The binder, a 91-residue helical miniprotein, covers a surface of helices, short strands and loops where charged side chains mingle with hydrophobic ones. That surface belongs to an AMP-binding enzyme C-terminal domain-containing protein from Physalacriaceae, possibly just one domain of it. All structures and outcomes here are computed, and real binding may differ.

Target: MNTFDPDRAKLSEEVETIIYTHPGQYVREVVVAGVSAGTSRNRHEKLLRAWIVLSKAGEKAGDPAVVDALRRWTERNLVKSKWLHGGIEVVGEFPESSNGKTLRRVLVDDYERRVGVFLKGKL

Starting binder: MESEEEEERKRRALRELARILRRVERAPSSEEFRRLARQLLRLLDEAFREIGISREELEGFFLILEVAIYRREDRGISIEIYKLYSRLKRQ

Backbone model:
Amino acid sequence: MNTFDPDRAKLSEEVETIIYTHPGQYVREVVVAGVSAGTSRNRHEKLLRAWIVLSKAGEKAGDPAVVDALRRWTERNLVKSKWLHGGIEVVGEFPESSNGKTLRRVLVDDYERRVGVFLKGKL
Amino acid sequence: MESEEEEERKRRALRELARILRRVERAPSSEEFRRLARQLLRLLDEAFREIGISREELEGFFLILEVAIYRREDRGISIEIYKLYSRLKRQ
Repeated sequence: MNTFDPDRAKLSEEVETIIYTHPGQYVREVVVAGVSAGTSRNRHEKLLRAWIVLSKAGEKAGDPAVVDALRRWTERNLVKSKWLHGGIEVVGEFPESSNGKTLRRVLVDDYERRVGVFLKGKL
Repeated sequence: MESEEEEERKRRALRELARILRRVERAPSSEEFRRLARQLLRLLDEAFREIGISREELEGFFLILEVAIYRREDRGISIEIYKLYSRLKRQ
């Protein structure tokens, strides 16, 4: 239950801050967290993935342009080990507890479920 | 009868998509990677628009392709995936 890791919390906050402060101000809310790799070859690898809720400026610019801009921005401002190799997802809202606290694990679990269902489907 | 042919057409499309995705993952060069990734994106669009394969069935291809593109640091193709993905989410 309590899996506190202060170094990972600091890493997520660092990357979130960089994303949030992009000069275009595209992001109203952001969560960065590690996910299991989304490839068939390397499912044990942890990759940083971001979830963002767009600001009005972000909505006007559109999802593809914002995601591309944020990827370029993070790669320009962070060392490679902190890049978002797990991708960037635009969401309408974050899952919240009854107290209004963002449920970061729900975002991670949802991504990993979607990848796992695909890989188990064995097309 | 025609429903059975539609089901088989969908299964063939999904098998072809999986085959191309594996080739994307194994591509020996950036140039071949980009060609195969663009082929996969075209086939994903076709599978959705013309063959009628659902967004849910196709989403996994996008999620895996996303990681493959980012791992190769190919910025041009990354915007192409999000343009298609954005269209699918509006459906």

Each candidate mutates the working design, the best binder so far, which at first is the starting sequence.

## Candidate 1

Problem: Does Glu25Arg/Phe61Tyr/Ser86Glu bring about stronger predicted binding than the starting design's?

Solution: No, predicted binding weakens. Glu86, in binder helix 4, puts negative charge beside target Asp63, a plausible penalty even though binder Lys89 gains a salt bridge there. Binder Tyr61 keeps target Phe118 but loses Leu123, which the new Arg25 only grazes.

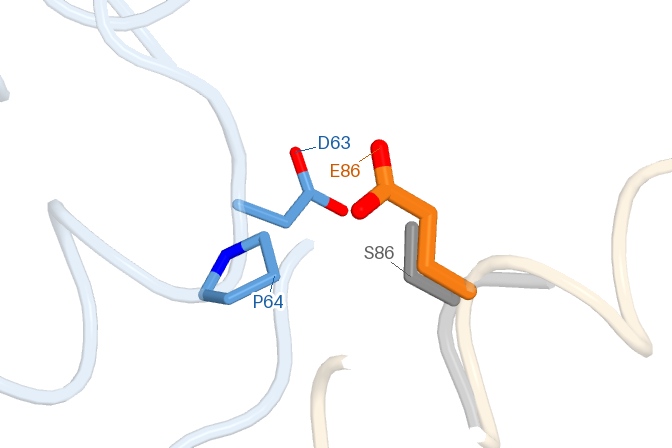
Ser86Glu beside target Asp63 and Pro64, with the old side chain gray, the new one orange and target residues blue. Here and below, any dashes link polar atoms that lie close in one sampled model; a bond that most other predictions lack is treated as absent in the text.

## Candidate 2

Problem: Does Glu25Asp/Arg71Tyr reduce the binder's predicted affinity?

Solution: Yes, it reduces it. Binder position 71, in helix 3, trades a salt bridge with target Glu45 for packing against His85, while Asp25, in helix 1, gains hydrogen bonds to target Ser40. These mixed changes leave the decline unexplained.

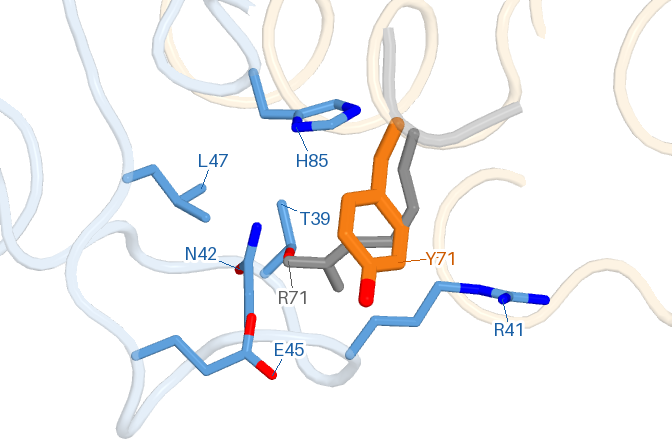
Arg71Tyr with target Glu45, Leu47 and His85.

## Candidate 3

Problem: Is it true that Leu14Phe/Ile64Val/Arg71Gln leaves modelled binding unaffected?

Solution: No, modelled binding rises, and this becomes the working design. Binder Gln71 also swaps target Glu45 for His85, so that salt bridge appears dispensable. The smaller Val64 keeps target Phe118 but releases Gly38 and Thr39, and Phe14 leaves target Leu123 to brush Lys122. No mutation can be credited alone.

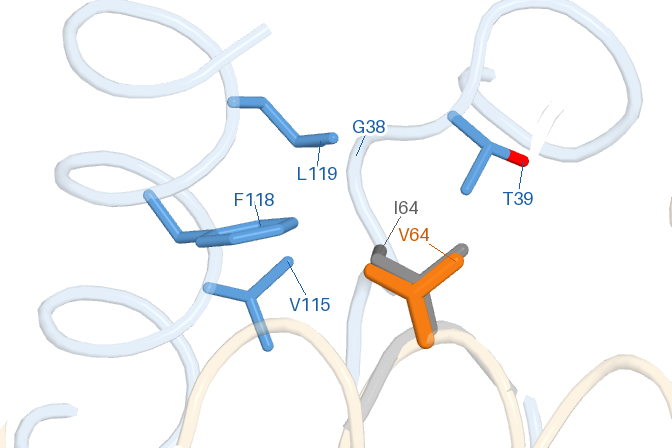
Ile64Val with target Gly38, Thr39 and Phe118.

## Candidate 4

Problem: Is Leu21Ile/Glu66Asp/Tyr82Val expected to bind more strongly than the working design?

Solution: No, expected binding weakens sharply, and the model cannot place the binder reliably. Previously, binder Glu66, in helix 3, pairs with target Arg49 and hydrogen-bonds to the Ile88 backbone; the shorter aspartate may not reach. Valine may also lose the hold of binder Tyr82 on target Pro64 and Val67, and isoleucine may disturb Leu21's fit against target Phe118 and Leu123.

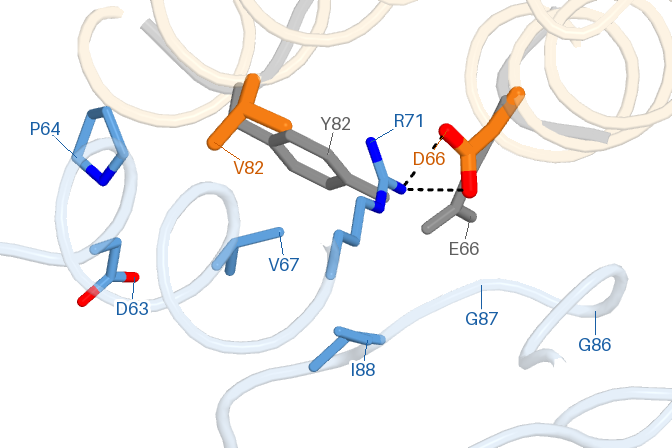
Tyr82Val and Glu66Asp with target Pro64, Val67, Gly87 and Ile88.

## Candidate 5

Problem: Does Arg26Ala/Tyr70Phe lower the computed affinity?

Solution: No, it raises it, and both mutations are kept. Binder Phe70, in helix 3, retains tyrosine's packing on target Arg71, His85 and Gly87, adds Ile88, and hydrogen-bonds to Arg71 through its backbone. Shedding the hydroxyl may suit this snug site. Position 26 makes no lasting contact either way, but neighbouring Glu25 gains hydrogen bonds to target Ser40, so alanine could contribute indirectly.

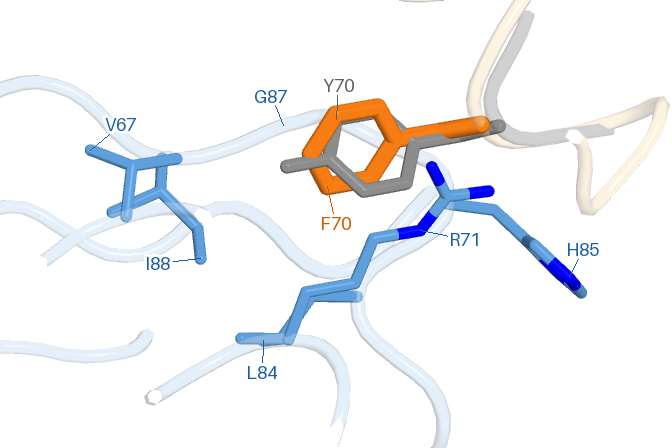
Tyr70Phe among target Arg71, His85, Gly87 and Ile88.

## Candidate 6

Problem: Would Glu59Ala/Gly60Ala leave predicted binding unchanged?

Solution: No, predicted binding drops steeply, with no dependable pose. Alanine cannot reproduce the salt bridge from binder Glu59, in helix 3, to target Arg114. Binder Gly60 skims target Phe118, where even an added methyl group might crowd the fit.

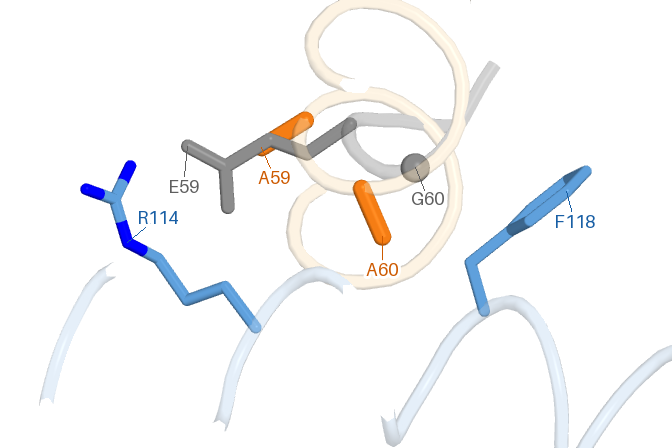
Gly60Ala and Glu59Ala near target Arg114 and Phe118.

## Candidate 7

Problem: Does Ala26Gly/Glu66Arg strengthen binding in the model?

Solution: No, modelled binding is far weaker and the binder's placement uncertain. Arginine replaces the acid that pairs with target Arg49, probably turning attraction into repulsion. Gly26 has no steady contact to lose, though glycine may loosen binder helix 1.

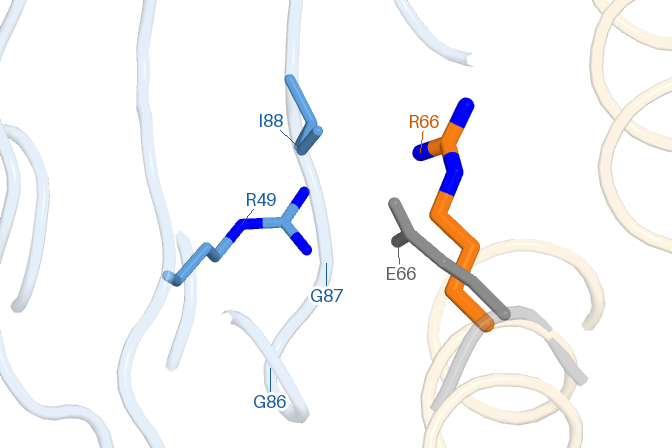
Glu66Arg, laid onto the earlier design's pose, with target Arg49, Gly87 and Ile88.

## Candidate 8

Problem: Is Glu25Asp/Glu66Lys predicted to reduce affinity?

Solution: Yes, predicted affinity falls greatly, again without a trustworthy pose. Lysine likewise brings positive charge toward target Arg49, and shortening binder Glu25 may disturb its hydrogen bonds to target Ser40 and Arg41. Aspartate, arginine and lysine at binder position 66 all accompany large losses, suggesting that both length and charge matter, though none is tested alone.

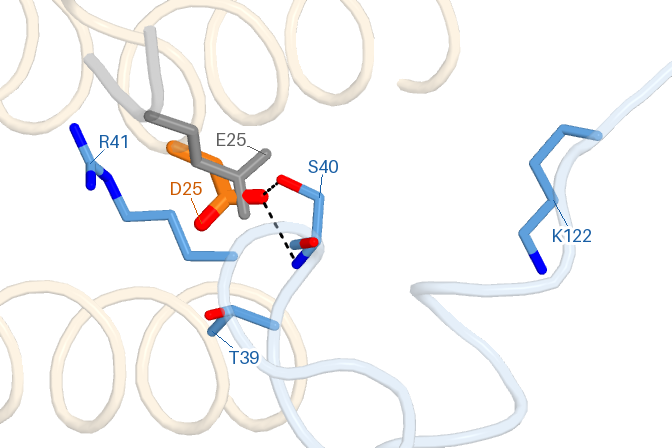
Glu25Asp near target Thr39, Ser40 and Arg41.

## Candidate 9

Problem: Is it true that Phe70Trp/Gln71Ala makes no difference to computed binding?

Solution: No, computed binding drops. Binder Trp70 keeps the ring's contacts and adds target Leu84, but Ala71 scarcely reaches target His85. Binder Ile69 also loses its backbone hydrogen bond to target Arg71, and binder Val67 leaves target Gly86. The larger ring may displace its neighbours, or glutamine's packing may be missed.

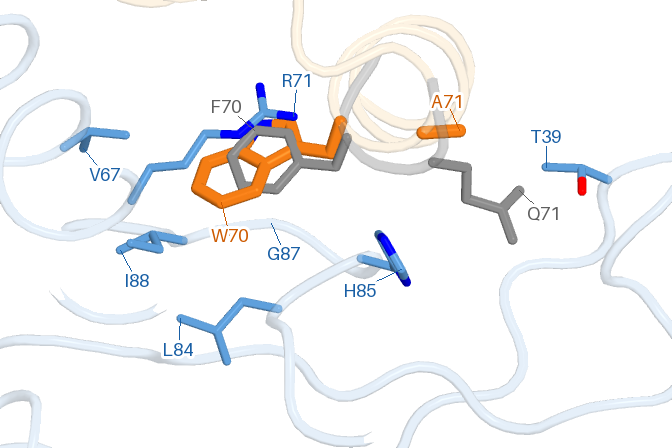
Phe70Trp and Gln71Ala with target Arg71, Leu84, His85 and Ile88.

## Candidate 10

Problem: Does Arg75His/Ser86Trp give stronger predicted binding than the working design?

Solution: Yes, stronger binding is predicted, and both helix 4 mutations carry forward. Binder His75 exchanges a salt bridge with target Glu75 for a hydrogen bond and still packs on target Arg72, likely with less repulsion. Trp86 lies against target Asp63 and Pro64, which serine hardly reaches, although binder Ile79 and Lys83 lose Pro64. Either mutation could supply the gain.

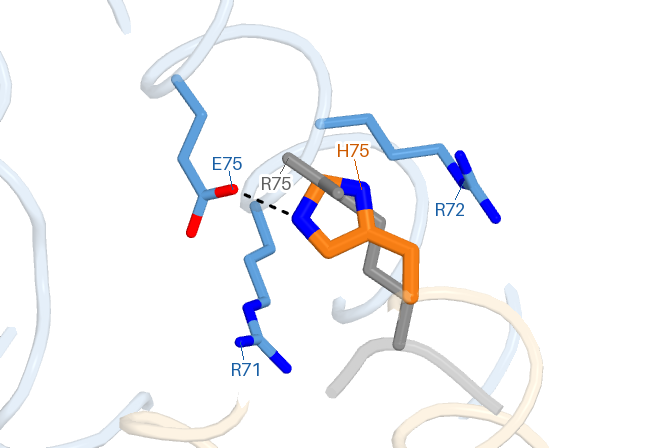
Arg75His with target Arg71, Arg72 and Glu75.

## Candidate 11

Problem: Does Arg49Phe/Asp74Met reduce the expected affinity?

Solution: Yes, it does. Neither binder position, in helix 2 and a loop respectively, steadily touches the target before or after. Contacts shift elsewhere, with binder Phe14 and Phe61 gaining target Lys122 and binder Ile69 losing target Arg71, so the effect is presumably indirect.

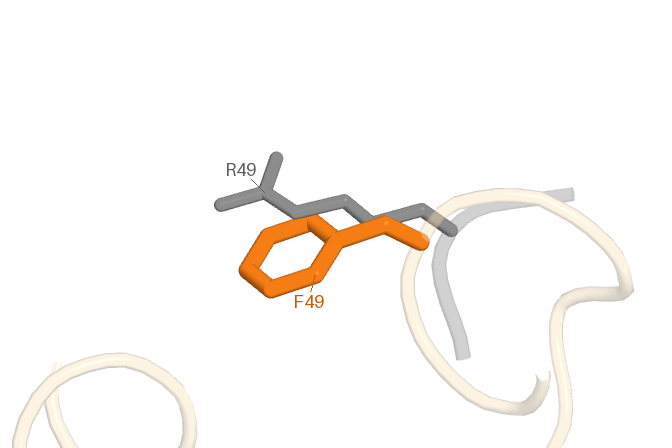
Arg49Phe, with the old binder laid onto the new pose and no target residue near enough to draw.

## Candidate 12

Problem: Would Phe61Leu/Ser78Gly leave modelled binding as it is?

Solution: No, modelled binding falls a long way. Binder Leu61 still meets target Phe118, but without an aromatic ring. Gly78 loses serine's hydrogen bond to target Arg71 and may destabilize binder helix 4. The backbone hydrogen bond to that arginine also moves from binder Arg72 to Asp74.

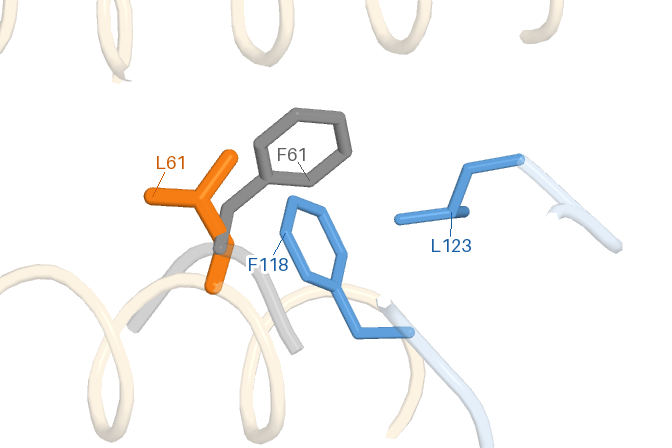
Phe61Leu with target Phe118 and Leu123.

## Candidate 13

Problem: Does Glu8Arg/Arg49Phe strengthen computed binding?

Solution: No, computed binding weakens. Both binder positions remain clear of the target, and the contacts offer no explanation. Arg49Phe, shared with candidate 11, is a suspect, perhaps through the binder's own fold.

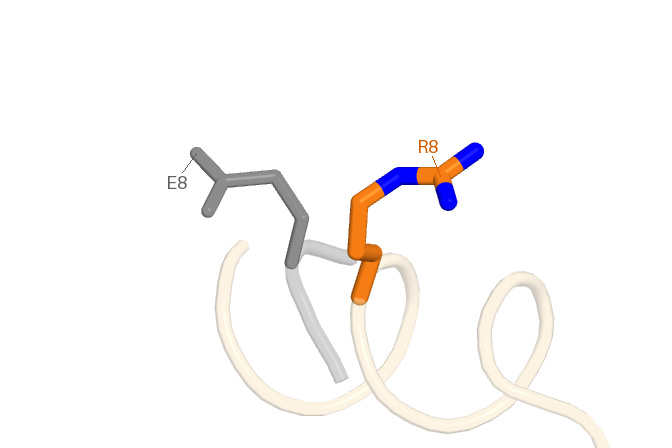
Glu8Arg, with no target residue near enough to draw.

## Candidate 14

Problem: Does Phe61Leu/Ser78Gly/Ile79Arg lower predicted affinity?

Solution: Yes, though less than candidate 12, which differs only in lacking Ile79Arg. Binder Ser78's hydrogen bond is again lost, but Arg79 keeps isoleucine's packing on target Asp68 and adds a salt bridge. In this background, that pairing seems to outweigh the nearby positive charge of target Arg72.

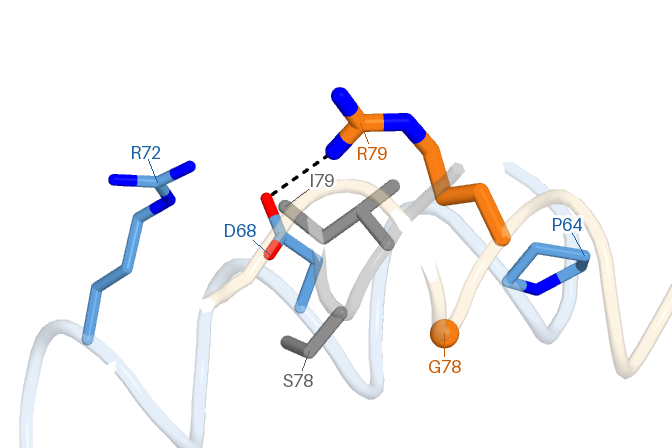
Ile79Arg and Ser78Gly near target Asp68 and Arg72, with the old binder laid onto the new pose.

## Candidate 15

Problem: Is it true that Glu25Asn/Val64Tyr leaves expected binding unaffected?

Solution: No, expected binding drops heavily. Binder Asn25 loses glutamate's hydrogen bonds to target Thr39 and Ser40. Tyr64 keeps target Phe118 and extends to Gly38 and Thr39, as the original isoleucine does. Its bulk may crowd that loop, so added contact need not help.

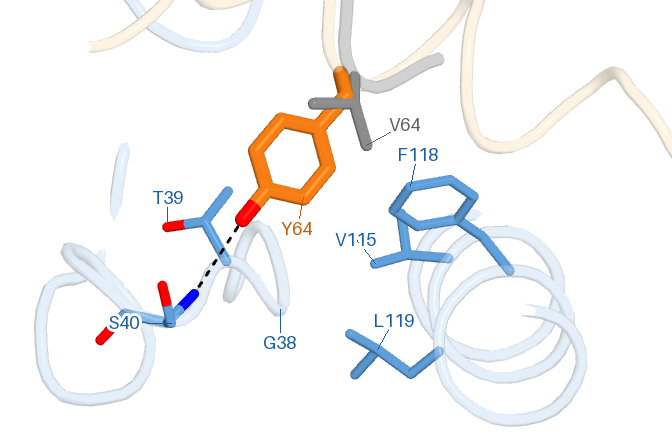
Val64Tyr with target Gly38, Thr39 and Phe118.

## Candidate 16

Problem: Does Arg22Glu/Glu59Ser/Ile79Arg bring about stronger predicted binding?

Solution: No, predicted binding is much weaker, despite new salt bridges from binder Glu22 to target Lys122 and from Arg79 to target Asp68. Ser59 loses target Arg114 entirely, a likely cause given candidate 6. Binder Arg79 also sits near the like-charged target Arg72, which binder His75 no longer packs against.

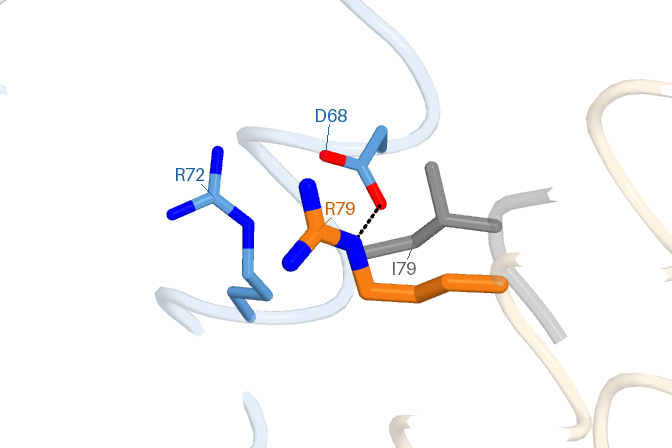
Ile79Arg with target Asp68 and Arg72.

## What the target wants

The best design is candidate 10, which carries Leu14Phe/Arg26Ala/Ile64Val/Tyr70Phe/Arg71Gln/Arg75His/Ser86Trp. It has a confidently modelled interface and is predicted to bind far better than the start.

Final binder: MESEEEEERKRRAFRELARILRRVEAAPSSEEFRRLARQLLRLLDEAFREIGISREELEGFFLVLEVAIFQREDHGISIEIYKLYWRLKRQ

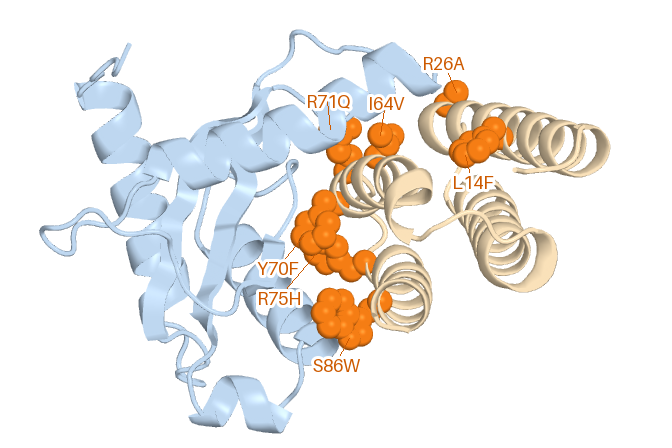
The final complex, with the target pale blue, the binder pale orange and side chains that differ from the start as orange spheres.

Although most mutations are judged only in groups, the predictions favor binder glutamates at 66 for target Arg49, at 59 for target Arg114, and at 25 for target Thr39 and Ser40. They favor hydrophobic binder residues, Leu21, Phe61 and a compact Val64, around target Phe118, with Leu63 against target Tyr111 and Val115. Binder Phe70 and Gln71 suit the site around target His85.

Along binder helix 4, the favored set is His75 by target Arg72 and Glu75, Ser78 hydrogen-bonding to target Arg71, and aromatic Tyr82 and Trp86 over target Pro64. The predictions argue against shortening or neutralizing the glutamates, positive charge at 66, an acid at 86, glycine at 78, bulkier side chains at 64 and 70, and phenylalanine at binder position 49, even though it makes no steady contact with the target.